Shaping a nanobody against a DUF3658 domain protein

Our starting design is a nanobody that lies across the helices of a DUF3658 domain-containing protein from Gammaproteobacteria. Every structure and outcome here is a computer prediction, untested by experiment.

The target: MDDEPKFDPPLTPEQQAQASALSDSELTEIDEAILRNTDTNWRKVARVVGSTMLNLEGKHKGLPDVFYAQRIKSLVKGGLLVSQGNLNRMRQSEVKRLKIENDKTS

The starting nanobody: QVQLQESGGGLVQAGGSLRLSCAASGNIGRIFMMGWYRQAPGKERELVASIMSSGFTFYADSVKGRFTISRDNAKNTVYLQMNSLKPEDTAVYYCAAYLLQRSSDPGGFGPYEIYWGQGTQVTVSS

The two are predicted to dock like this:
């Protein structure tokens, strides 16, 4: 079992320019969508990213999946999510919301 | 850069109600989420309820159905309506706000910054 980790690529200059041009309200809308697609149980970061992009219905078409993975890193650093695995690899990391509600079983 | 002022705490009998308020001032346009935390003597601070700028809410299981968080955007104020109070709700209640930050990091934004109020005492007697 030979795992050679491949990090998520950085944004291109054009993608970075589009990200930097987001308004505060656009960014908080994106971050809210991310949080609404998380669970109190562990979920793959790549799944959260994909679900979030679908829920936004292509609203930010120039922004790649790795942008959303970078937002997830910021939410973890800010204490709004917890993580396991390497957040630089969205397919090999997981996040969950901090437990605000006790709905661990259903 | 954000100041939070809590009010509405006090002493109440079990089964009673209180309403906490938290008024935000300063750089309020960057607030992503506000919430209430509480800390009982000898315990860690725990989340009670939070509300996002969109109005989406989260509650701790121990308060769900008894407490309601709400927001008045015109006043930049969040409220915690606390009904059916129990002695175990006794704690200092803190308002918190999560503020969006800009940075030069990839993605253009840094981690959210958290600001705390001074706290307000809630005491529920049996």
């Amino acid at each position: 079992m030979d795992d050679e980790p491949k990090f998520d690529p950085p944004l291109t200059p054009e993608q970075q320019a589009q990200a930097s041009a987001l308004s505060d309200s656009e960014l908080t809308e994106i971050d809210e969508a991310i949080l609404r697609n998380t669970d109190t149980n562990w979920r793959k970061v790549a799944r959260v990213v994909g679900s979030t992009m679908l829920n936004l219905e292509g609203k930010h078409k120039g922004l790649p999946d790795v942008f959303y993975a970078q937002r997830i890193k910021s939410l973890v650093k800010g204490g709004l999510l917890v993580s396991q695995g390497n957040l630089n690899r969205m397919r090999q990391s997981e996040v969950k919301r901090l437990k605000i509600e006790n709905d661990k079983t259903s | 850069q954000v100041q939070l002022q809590e009010s509405g705490g006090g002493l109440v009998q079990a089964g009673g109600s209180l309403r906490l308020s938290c008024a935000a001032s300063g750089n309020i346009g960057r607030i992503f989420m506000m919430g209430w935390y509480r800390q009982a003597p000898g315990k860690e601070r725990e989340l009670v309820a939070s509300i996002m700028s969109s109005g989406f809410t989260f509650y701790a299981d121990s308060v769900k159905g008894r407490f309601t968080i709400s927001r008045d955007n015109a006043k930049n104020t969040v409220y915690l309506q606390m009904n059916s109070l129990k002695p175990e709700d006794t704690a200092v209640y803190y308002c918190a706000a999560y503020l969006l930050q800009r940075s030069s990091d990839p993605g253009g934004f840094g981690p959210y910054e958290i600001y705390w109020g001074q706290g307000t005492q809630v005491t529920v007697s049996s």

Numbering runs sequentially along each chain, with no antibody scheme. In the binder's CDR1, Arg30 forms a salt bridge with target Asp24, and Phe32 covers target Thr28, Asp31, Glu32, Leu35 and Leu80. CDR2 meets target Glu32, Leu35 and Arg97, while CDR3 spreads over target Asp24, Leu27, Asp31 and the stretch from Arg71 to Leu80. Each step mutates the best binder so far, which we call the working design.

We begin with Phe58→Leu, Tyr98→Phe, Gly107→Ala and Tyr112→Thr. The first three old residues touch target Arg97, Leu80 and, faintly, Ala19, while Tyr112 hydrogen-bonds to target Asp31 and rests against Leu75 and Leu80. In terms of predicted binding, this is a long way back from the working design. No reliable complex emerges. Losing two aromatic rings may matter, but the four mutations cannot be separated.

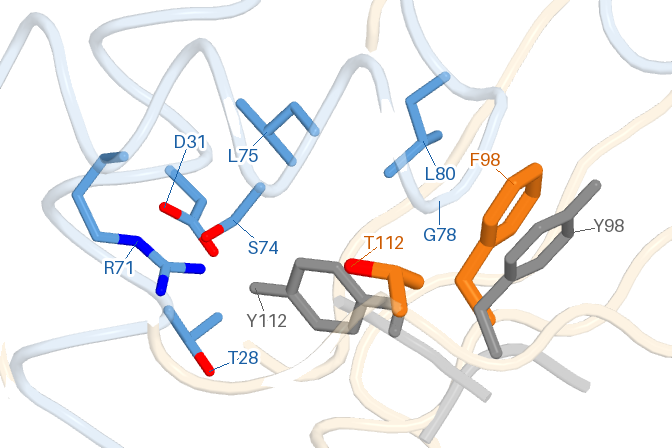
Tyr112→Thr and Tyr98→Phe near target Asp31, Leu75 and Leu80, with old side chains gray, new ones orange and target residues blue. These views use one predicted model apiece and draw its polar contacts as dashes; some don't hold up in repeat predictions, and the text doesn't count them.

Next come Ser50→Arg, Ser54→Glu, Phe58→Leu and Phe109→Tyr. Ser50 has no regular partner, Ser54 hydrogen-bonds to target Glu32, Phe58 meets target Arg97, and Phe109 lies against target Leu27 and Arg71. As long as these are included, the binder is expected to badly underperform the working design. Its placement is uncertain, though a glutamate facing target Glu32 would plausibly be repelled.

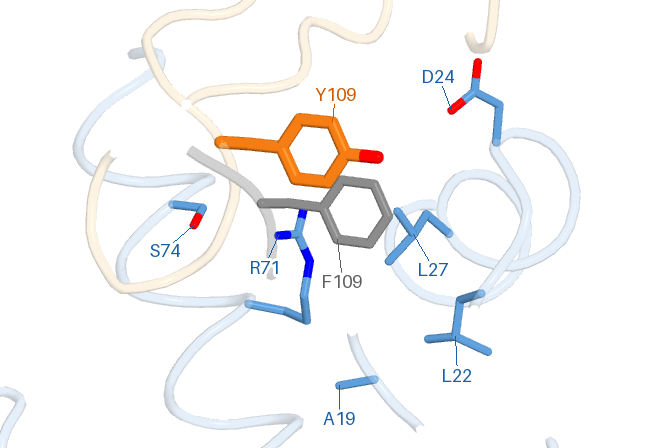
Phe109→Tyr near target Leu27, Arg71 and Ser74.

Now take Arg30→Ile, Phe32→Leu, Phe58→Gly and Phe109→Met, which alter the salt bridge to target Asp24, the cover over target Thr28 through Leu80, and the contacts with target Arg97, Leu27 and Arg71. Once they are in the sequence, predicted affinity is lower. The binder shifts, Ile30 touches target Asp24 without a charge to offer, Leu32 misses target Leu35 and Leu80, and Met109 moves to target Phe67. These losses probably add up.

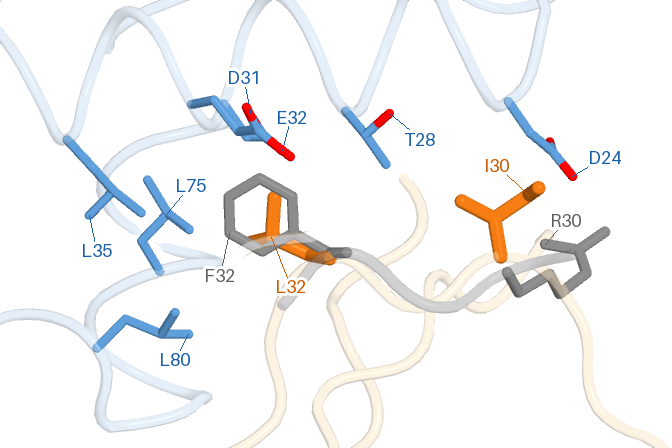
Phe32→Leu and Arg30→Ile near target Asp24, Thr28, Leu35 and Leu80.

The following step combines Ser54→Asn, Gly107→Glu, Phe109→Met and Tyr112→Arg, at positions facing target Glu32, Ala19, Leu27 and Asp31, respectively. Swap these in and the modelled binder ends up much weaker. It has no dependable position on the target. Arginine might suit target Asp31, but is probably a poor partner for the neighboring leucines.

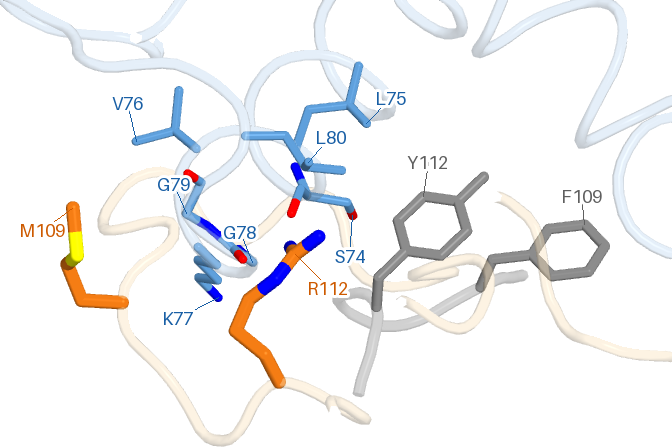
Phe109→Met and Tyr112→Arg near target Ser74, Leu75 and Leu80, with the variant laid onto the earlier pose.

In CDR2 we try Met52→Leu and Phe56→Tyr. Met52 lies against target Glu32 and Leu35, and Phe56 just grazes Glu32. Were the binder to take on both, the predicted result would be improved binding. Leu52 keeps only the target Glu32 contact, while Tyr56 settles against target Arg36. An aromatic ring suits arginine's flat charged group, which may explain the gain, though neither mutation is tested alone. Both enter the working design.

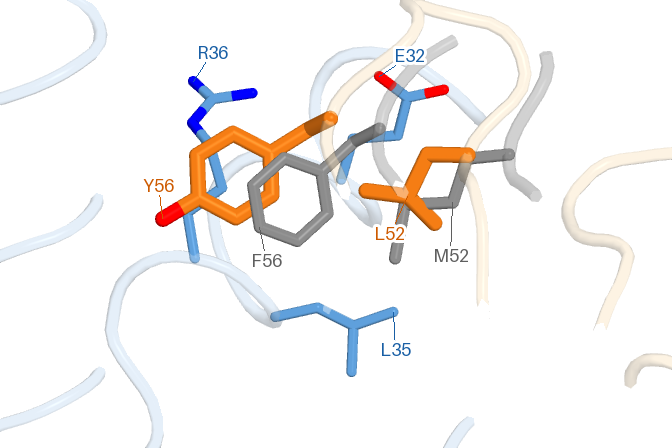
Met52→Leu and Phe56→Tyr near target Glu32, Leu35 and Arg36.

From there we make Ser53→Asn, Ser54→Asn, Pro111→Val and Tyr112→Phe. Both serines hydrogen-bond to target Glu32, Pro111 touches target Lys77, and Tyr112 bonds to target Asp31. For predicted binding, this is neither a gain nor a loss. Asn54 keeps its bonds, Asn53 and Val111 largely let go, and Phe112 still covers target Leu75 and Leu80. That suggests the ring matters more than the hydroxyl, although new contacts elsewhere may compensate. The working design stays.

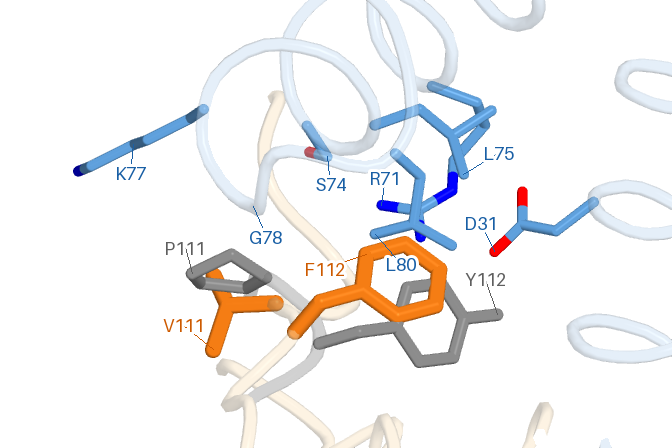
Tyr112→Phe and Pro111→Val near target Asp31, Leu75, Lys77 and Leu80.

Consider Phe32→Val with Gly110→Met. Phe32 spans the patch around target Leu35 and Leu80, whereas Gly110 only brushes target Arg71 and Ser74. With these included, the binder is predicted to fall far short of the working design. It shifts, and although Met110 reaches target Leu27, Val32 merely skims target Thr28. Valine is probably too short for this patch.

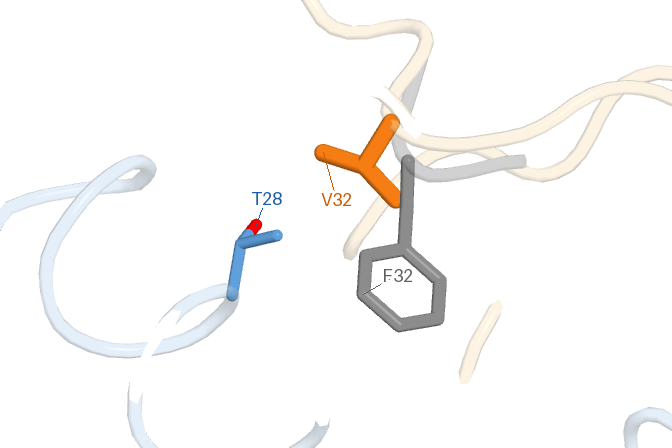
Phe32→Val near target Thr28, with the old binder laid onto the new pose.

Then come Tyr98→Leu and Ser103→Pro, the tyrosine resting on target Leu80 and the serine making no lasting contact. Once they are in, computed affinity drops sharply. Leu98 moves to target Gly78, Pro103 grazes target Gln16, and the displaced binder loses the backbone bond between its framework Arg45 and target Glu101. Either the missing ring or a stiffer loop could be responsible.

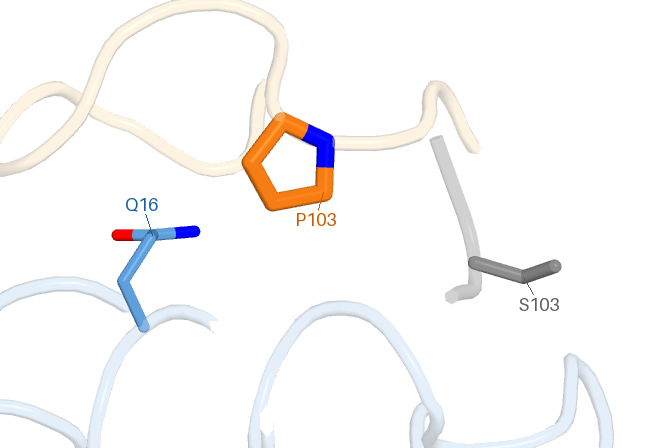
Ser103→Pro near target Gln16, with the old binder laid onto the new pose.

Our next step is Phe32→Leu, Tyr56→Phe, Thr57→Ile and Ser104→Ala. Phe32 covers its broad patch, Tyr56 meets target Arg36, and the others have no regular partners. Swap these in and we get a much weaker binder, by prediction. Phe56 keeps target Arg36, but Leu32 misses target Leu80, and the binder shifts, losing framework contacts with target Ile100 and Glu101. The contacts do not reveal which mutation drives this.

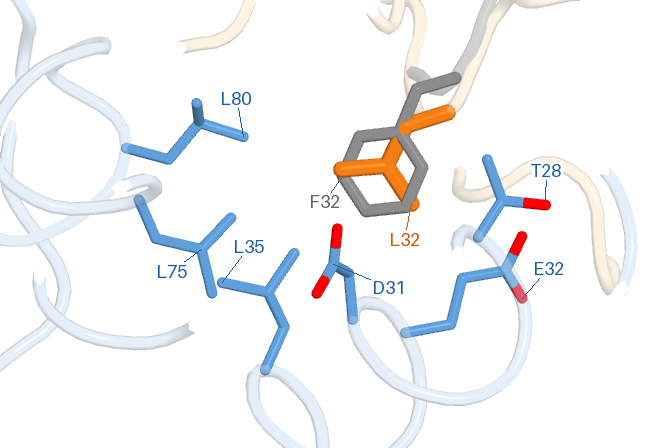
Phe32→Leu near target Thr28, Glu32, Leu35 and Leu80.

Now we pair Leu52→Ile, beside target Glu32, with Ser103→Leu, away from the target. Were the binder to adopt them, we would expect a loss of binding. Each position keeps its previous role, yet the binder shifts, shedding the same framework contacts and a hydrogen bond from its Ser53 to target Glu32. Isoleucine's branching near the backbone may disturb CDR2.

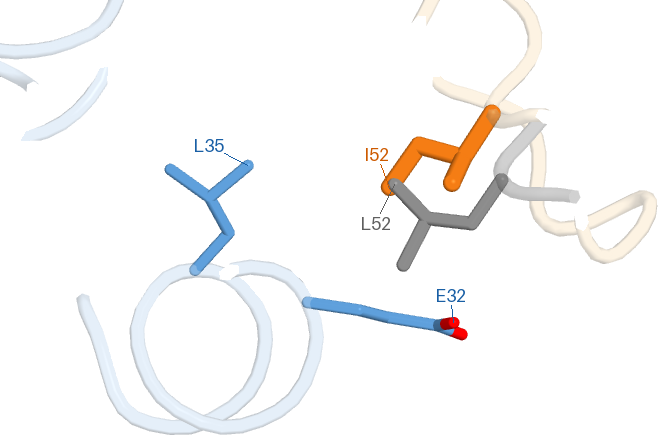
Leu52→Ile near target Glu32 and Leu35.

Take Phe58→Val, Tyr98→His, Arg102→Gly and Tyr112→Glu. Phe58 now touches target Leu35 and Arg97, Tyr98 meets target Leu80, Arg102 has no steady partner, and Tyr112 bonds to target Asp31. In terms of modelled binding, this is a major setback. No trustworthy arrangement is found. A glutamate beside target Asp31 and two leucines seems ill-suited, but it is only one suspect.

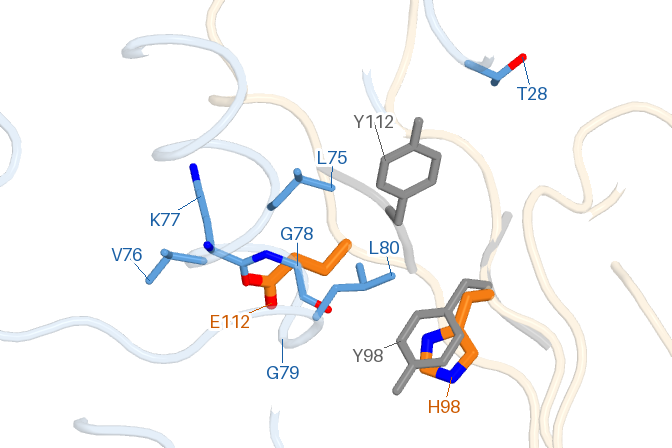
Tyr112→Glu and Tyr98→His near target Leu75 and Leu80, with the variant laid onto the earlier pose.

We turn to Ser53→His and Pro106→Leu. Ser53 bonds to target Glu32 through both backbone and side chain, while Pro106 stays clear of the target. As long as these are present, the binder is expected to trail the working design. Leu106 finds target Ser74, but His53 keeps only its backbone bond, and binder Arg45 loses its bond to target Glu101. The lost bonds apparently outweigh the new contact.

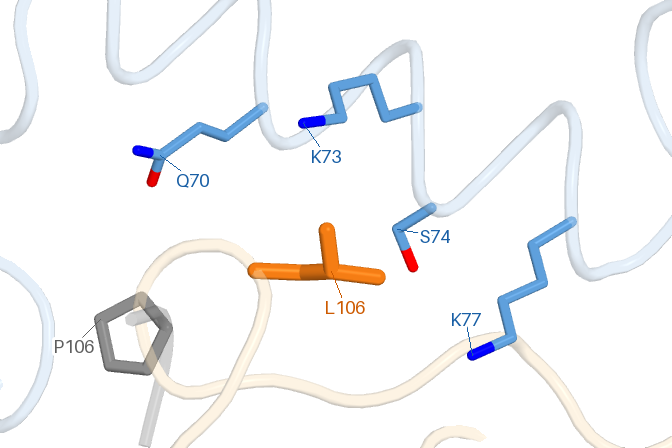
Pro106→Leu near target Lys73 and Ser74, with the old binder laid onto the new pose.

Next are Phe32→Leu, Ser103→Gly, Gly107→Leu and Gly110→Arg. Phe32 covers its patch, Ser103 is free, Gly107 skims target Gln70, and Gly110 skims target Arg71 and Ser74. Once these are in the sequence, predicted affinity is higher. Leu32 this time retains the whole patch, including target Leu80, and Leu107 brushes target Gln16. Arg110 takes over the salt bridge to target Asp24 from binder Arg30, lies along target Leu27 and bonds through its backbone to target Arg71. A long chain with a positive tip suits that oily and acidic site, making it a likely contributor. All four are carried forward.

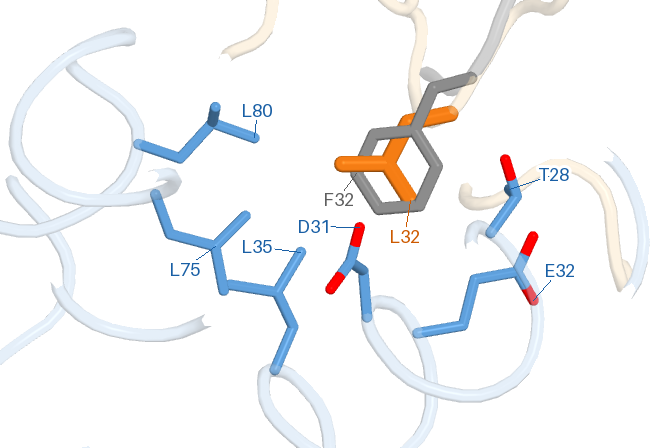
Phe32→Leu near target Thr28, Asp31, Leu35 and Leu80.

On this background we try Ser54→Gly and Leu107→Ser, changing a hydrogen-bond partner of target Glu32 and a glancing contact with target Gln16. Swap them in and the binder is predicted to bind much like the working design, which we keep. Gly54 retains a backbone bond to target Glu32, Ser107 loses touch, and binder Leu52 gains target Leu35. Neither old side chain seems essential.

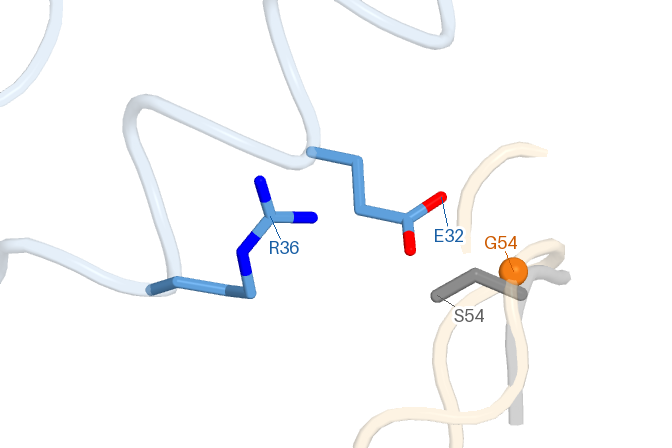
Ser54→Gly near target Glu32 and Arg36.

Then we have Leu52→Asn, Ser53→Pro, Phe109→Tyr and Tyr112→Phe. The first two old residues meet target Glu32, Phe109 now lies against target Lys73 and Ser74, and Tyr112 bonds to target Asp31. Were the binder to take these on, the computed result would be a large loss of binding. No convincing complex forms. Phe112 appeared earlier without net harm, so suspicion leans toward the others, including a proline that cannot donate a backbone hydrogen bond.

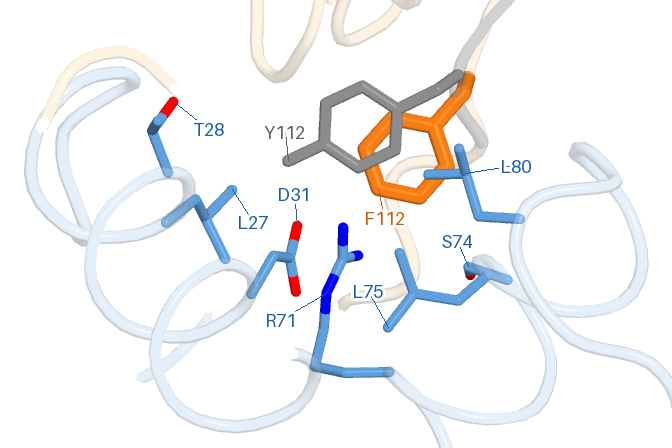
Tyr112→Phe near target Asp31, Leu75 and Leu80.

Consider Ser53→Arg and Arg110→Val, where the serine's backbone bonds to target Glu32 and the arginine engages target Asp24, Leu27 and Arg71. For predicted binding, this is a large retreat from the working design. Arg53 adds bonds to target Ser25 and Thr28, and binder Arg30 regains target Asp24. But Val110 holds on through backbone bonds alone, and binder Leu32 loses target Leu80. The new polar contacts seemingly cannot make up for that.

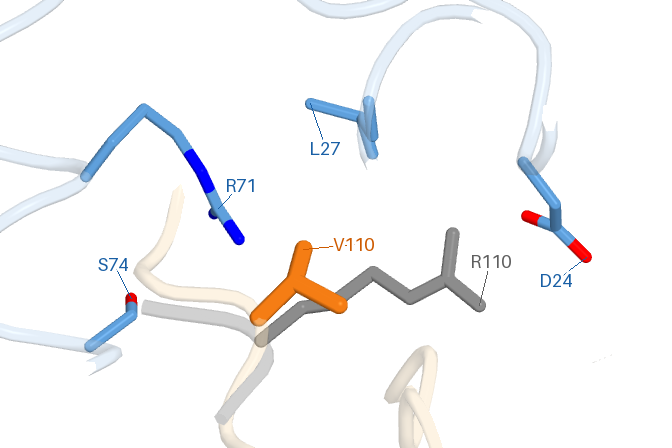
Arg110→Val near target Asp24, Leu27, Arg71 and Ser74.

Now come Leu32→Tyr, Leu52→Lys, Leu100→Val and Arg110→His. Leu32 covers its patch, Leu52 meets target Glu32, and Leu100 and Arg110 both touch target Asp24 and Leu27. With these included, the binder is expected to lag far behind the working design. It cannot be placed with confidence, so changing four contact residues at once leaves the cause open.

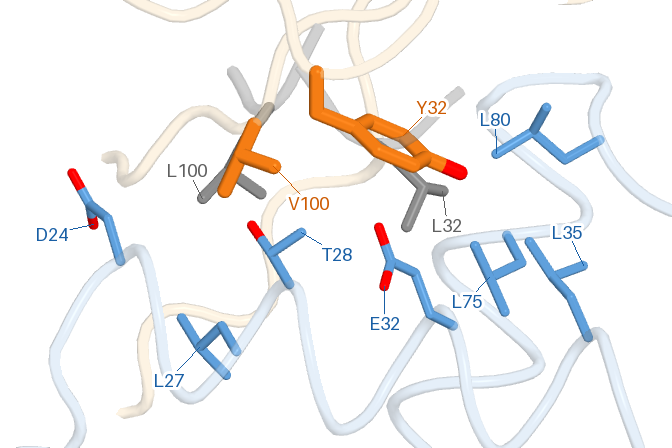
Leu32→Tyr and Leu100→Val near target Asp24, Leu27, Leu35 and Leu80.

We also try Asp105→Ser, which alters a residue with no steady partner, and Arg110→Val, which alters the one bridging to target Asp24. Once both are in, modelled affinity is lower. Ser105 stays free, Val110 only grazes target Ser74, and binder Leu32 again loses target Leu80. Valine has now accompanied a decline with different partners, which supports a real role for Arg110.

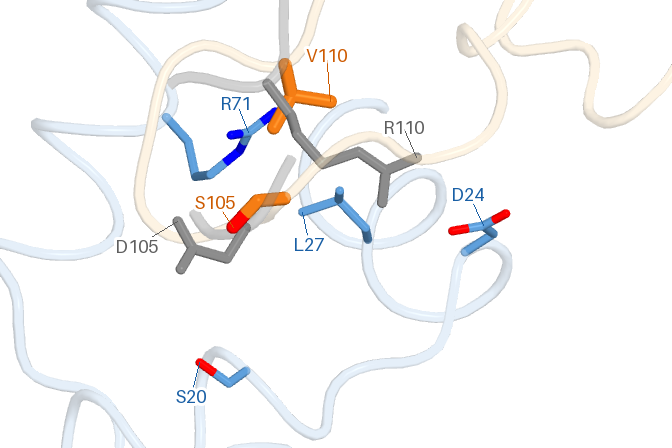
Arg110→Val and Asp105→Ser near target Asp24, Leu27 and Arg71.

The best design overall carries Phe32→Leu, Met52→Leu, Phe56→Tyr, Ser103→Gly, Gly107→Leu and Gly110→Arg. It is predicted to bind far better than the start, through a confidently modelled interface.

Its sequence: QVQLQESGGGLVQAGGSLRLSCAASGNIGRILMMGWYRQAPGKERELVASILSSGYTFYADSVKGRFTISRDNAKNTVYLQMNSLKPEDTAVYYCAAYLLQRGSDPLGFRPYEIYWGQGTQVTVSS

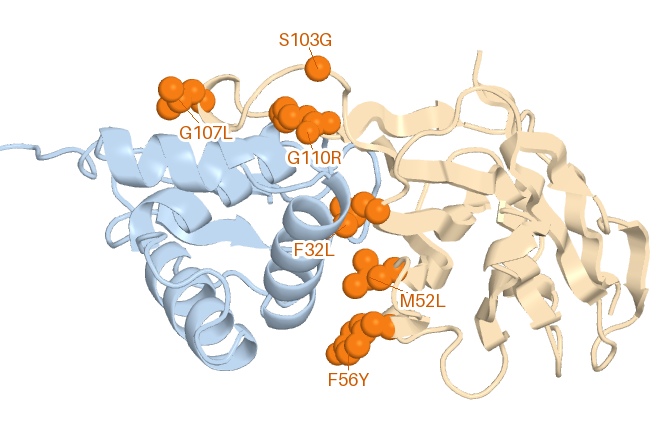
The final complex, with the target pale blue, the binder pale orange and side chains that differ from the start as orange spheres.

So what does this target want? The predictions favor a hydrophobic group around target Leu35, Leu75 and Leu80, supplied by leucine or phenylalanine at binder position 32 and aromatic rings at 98 and 112. At target Asp24 and Leu27 they favor binder Arg110 alongside Leu100. In CDR2, they favor leucine at 52, small hydrogen-bonding residues at 53 and 54 for target Glu32, tyrosine at 56 against target Arg36, and phenylalanine at 58 against target Leu35 and Arg97. They also favor a pose that keeps the framework against target Lys99 through Glu101. With the caution that every mutation came with others, they argue against valine at binder positions 32 or 110, a charge at 112, and acidic side chains facing target Asp31 or Glu32.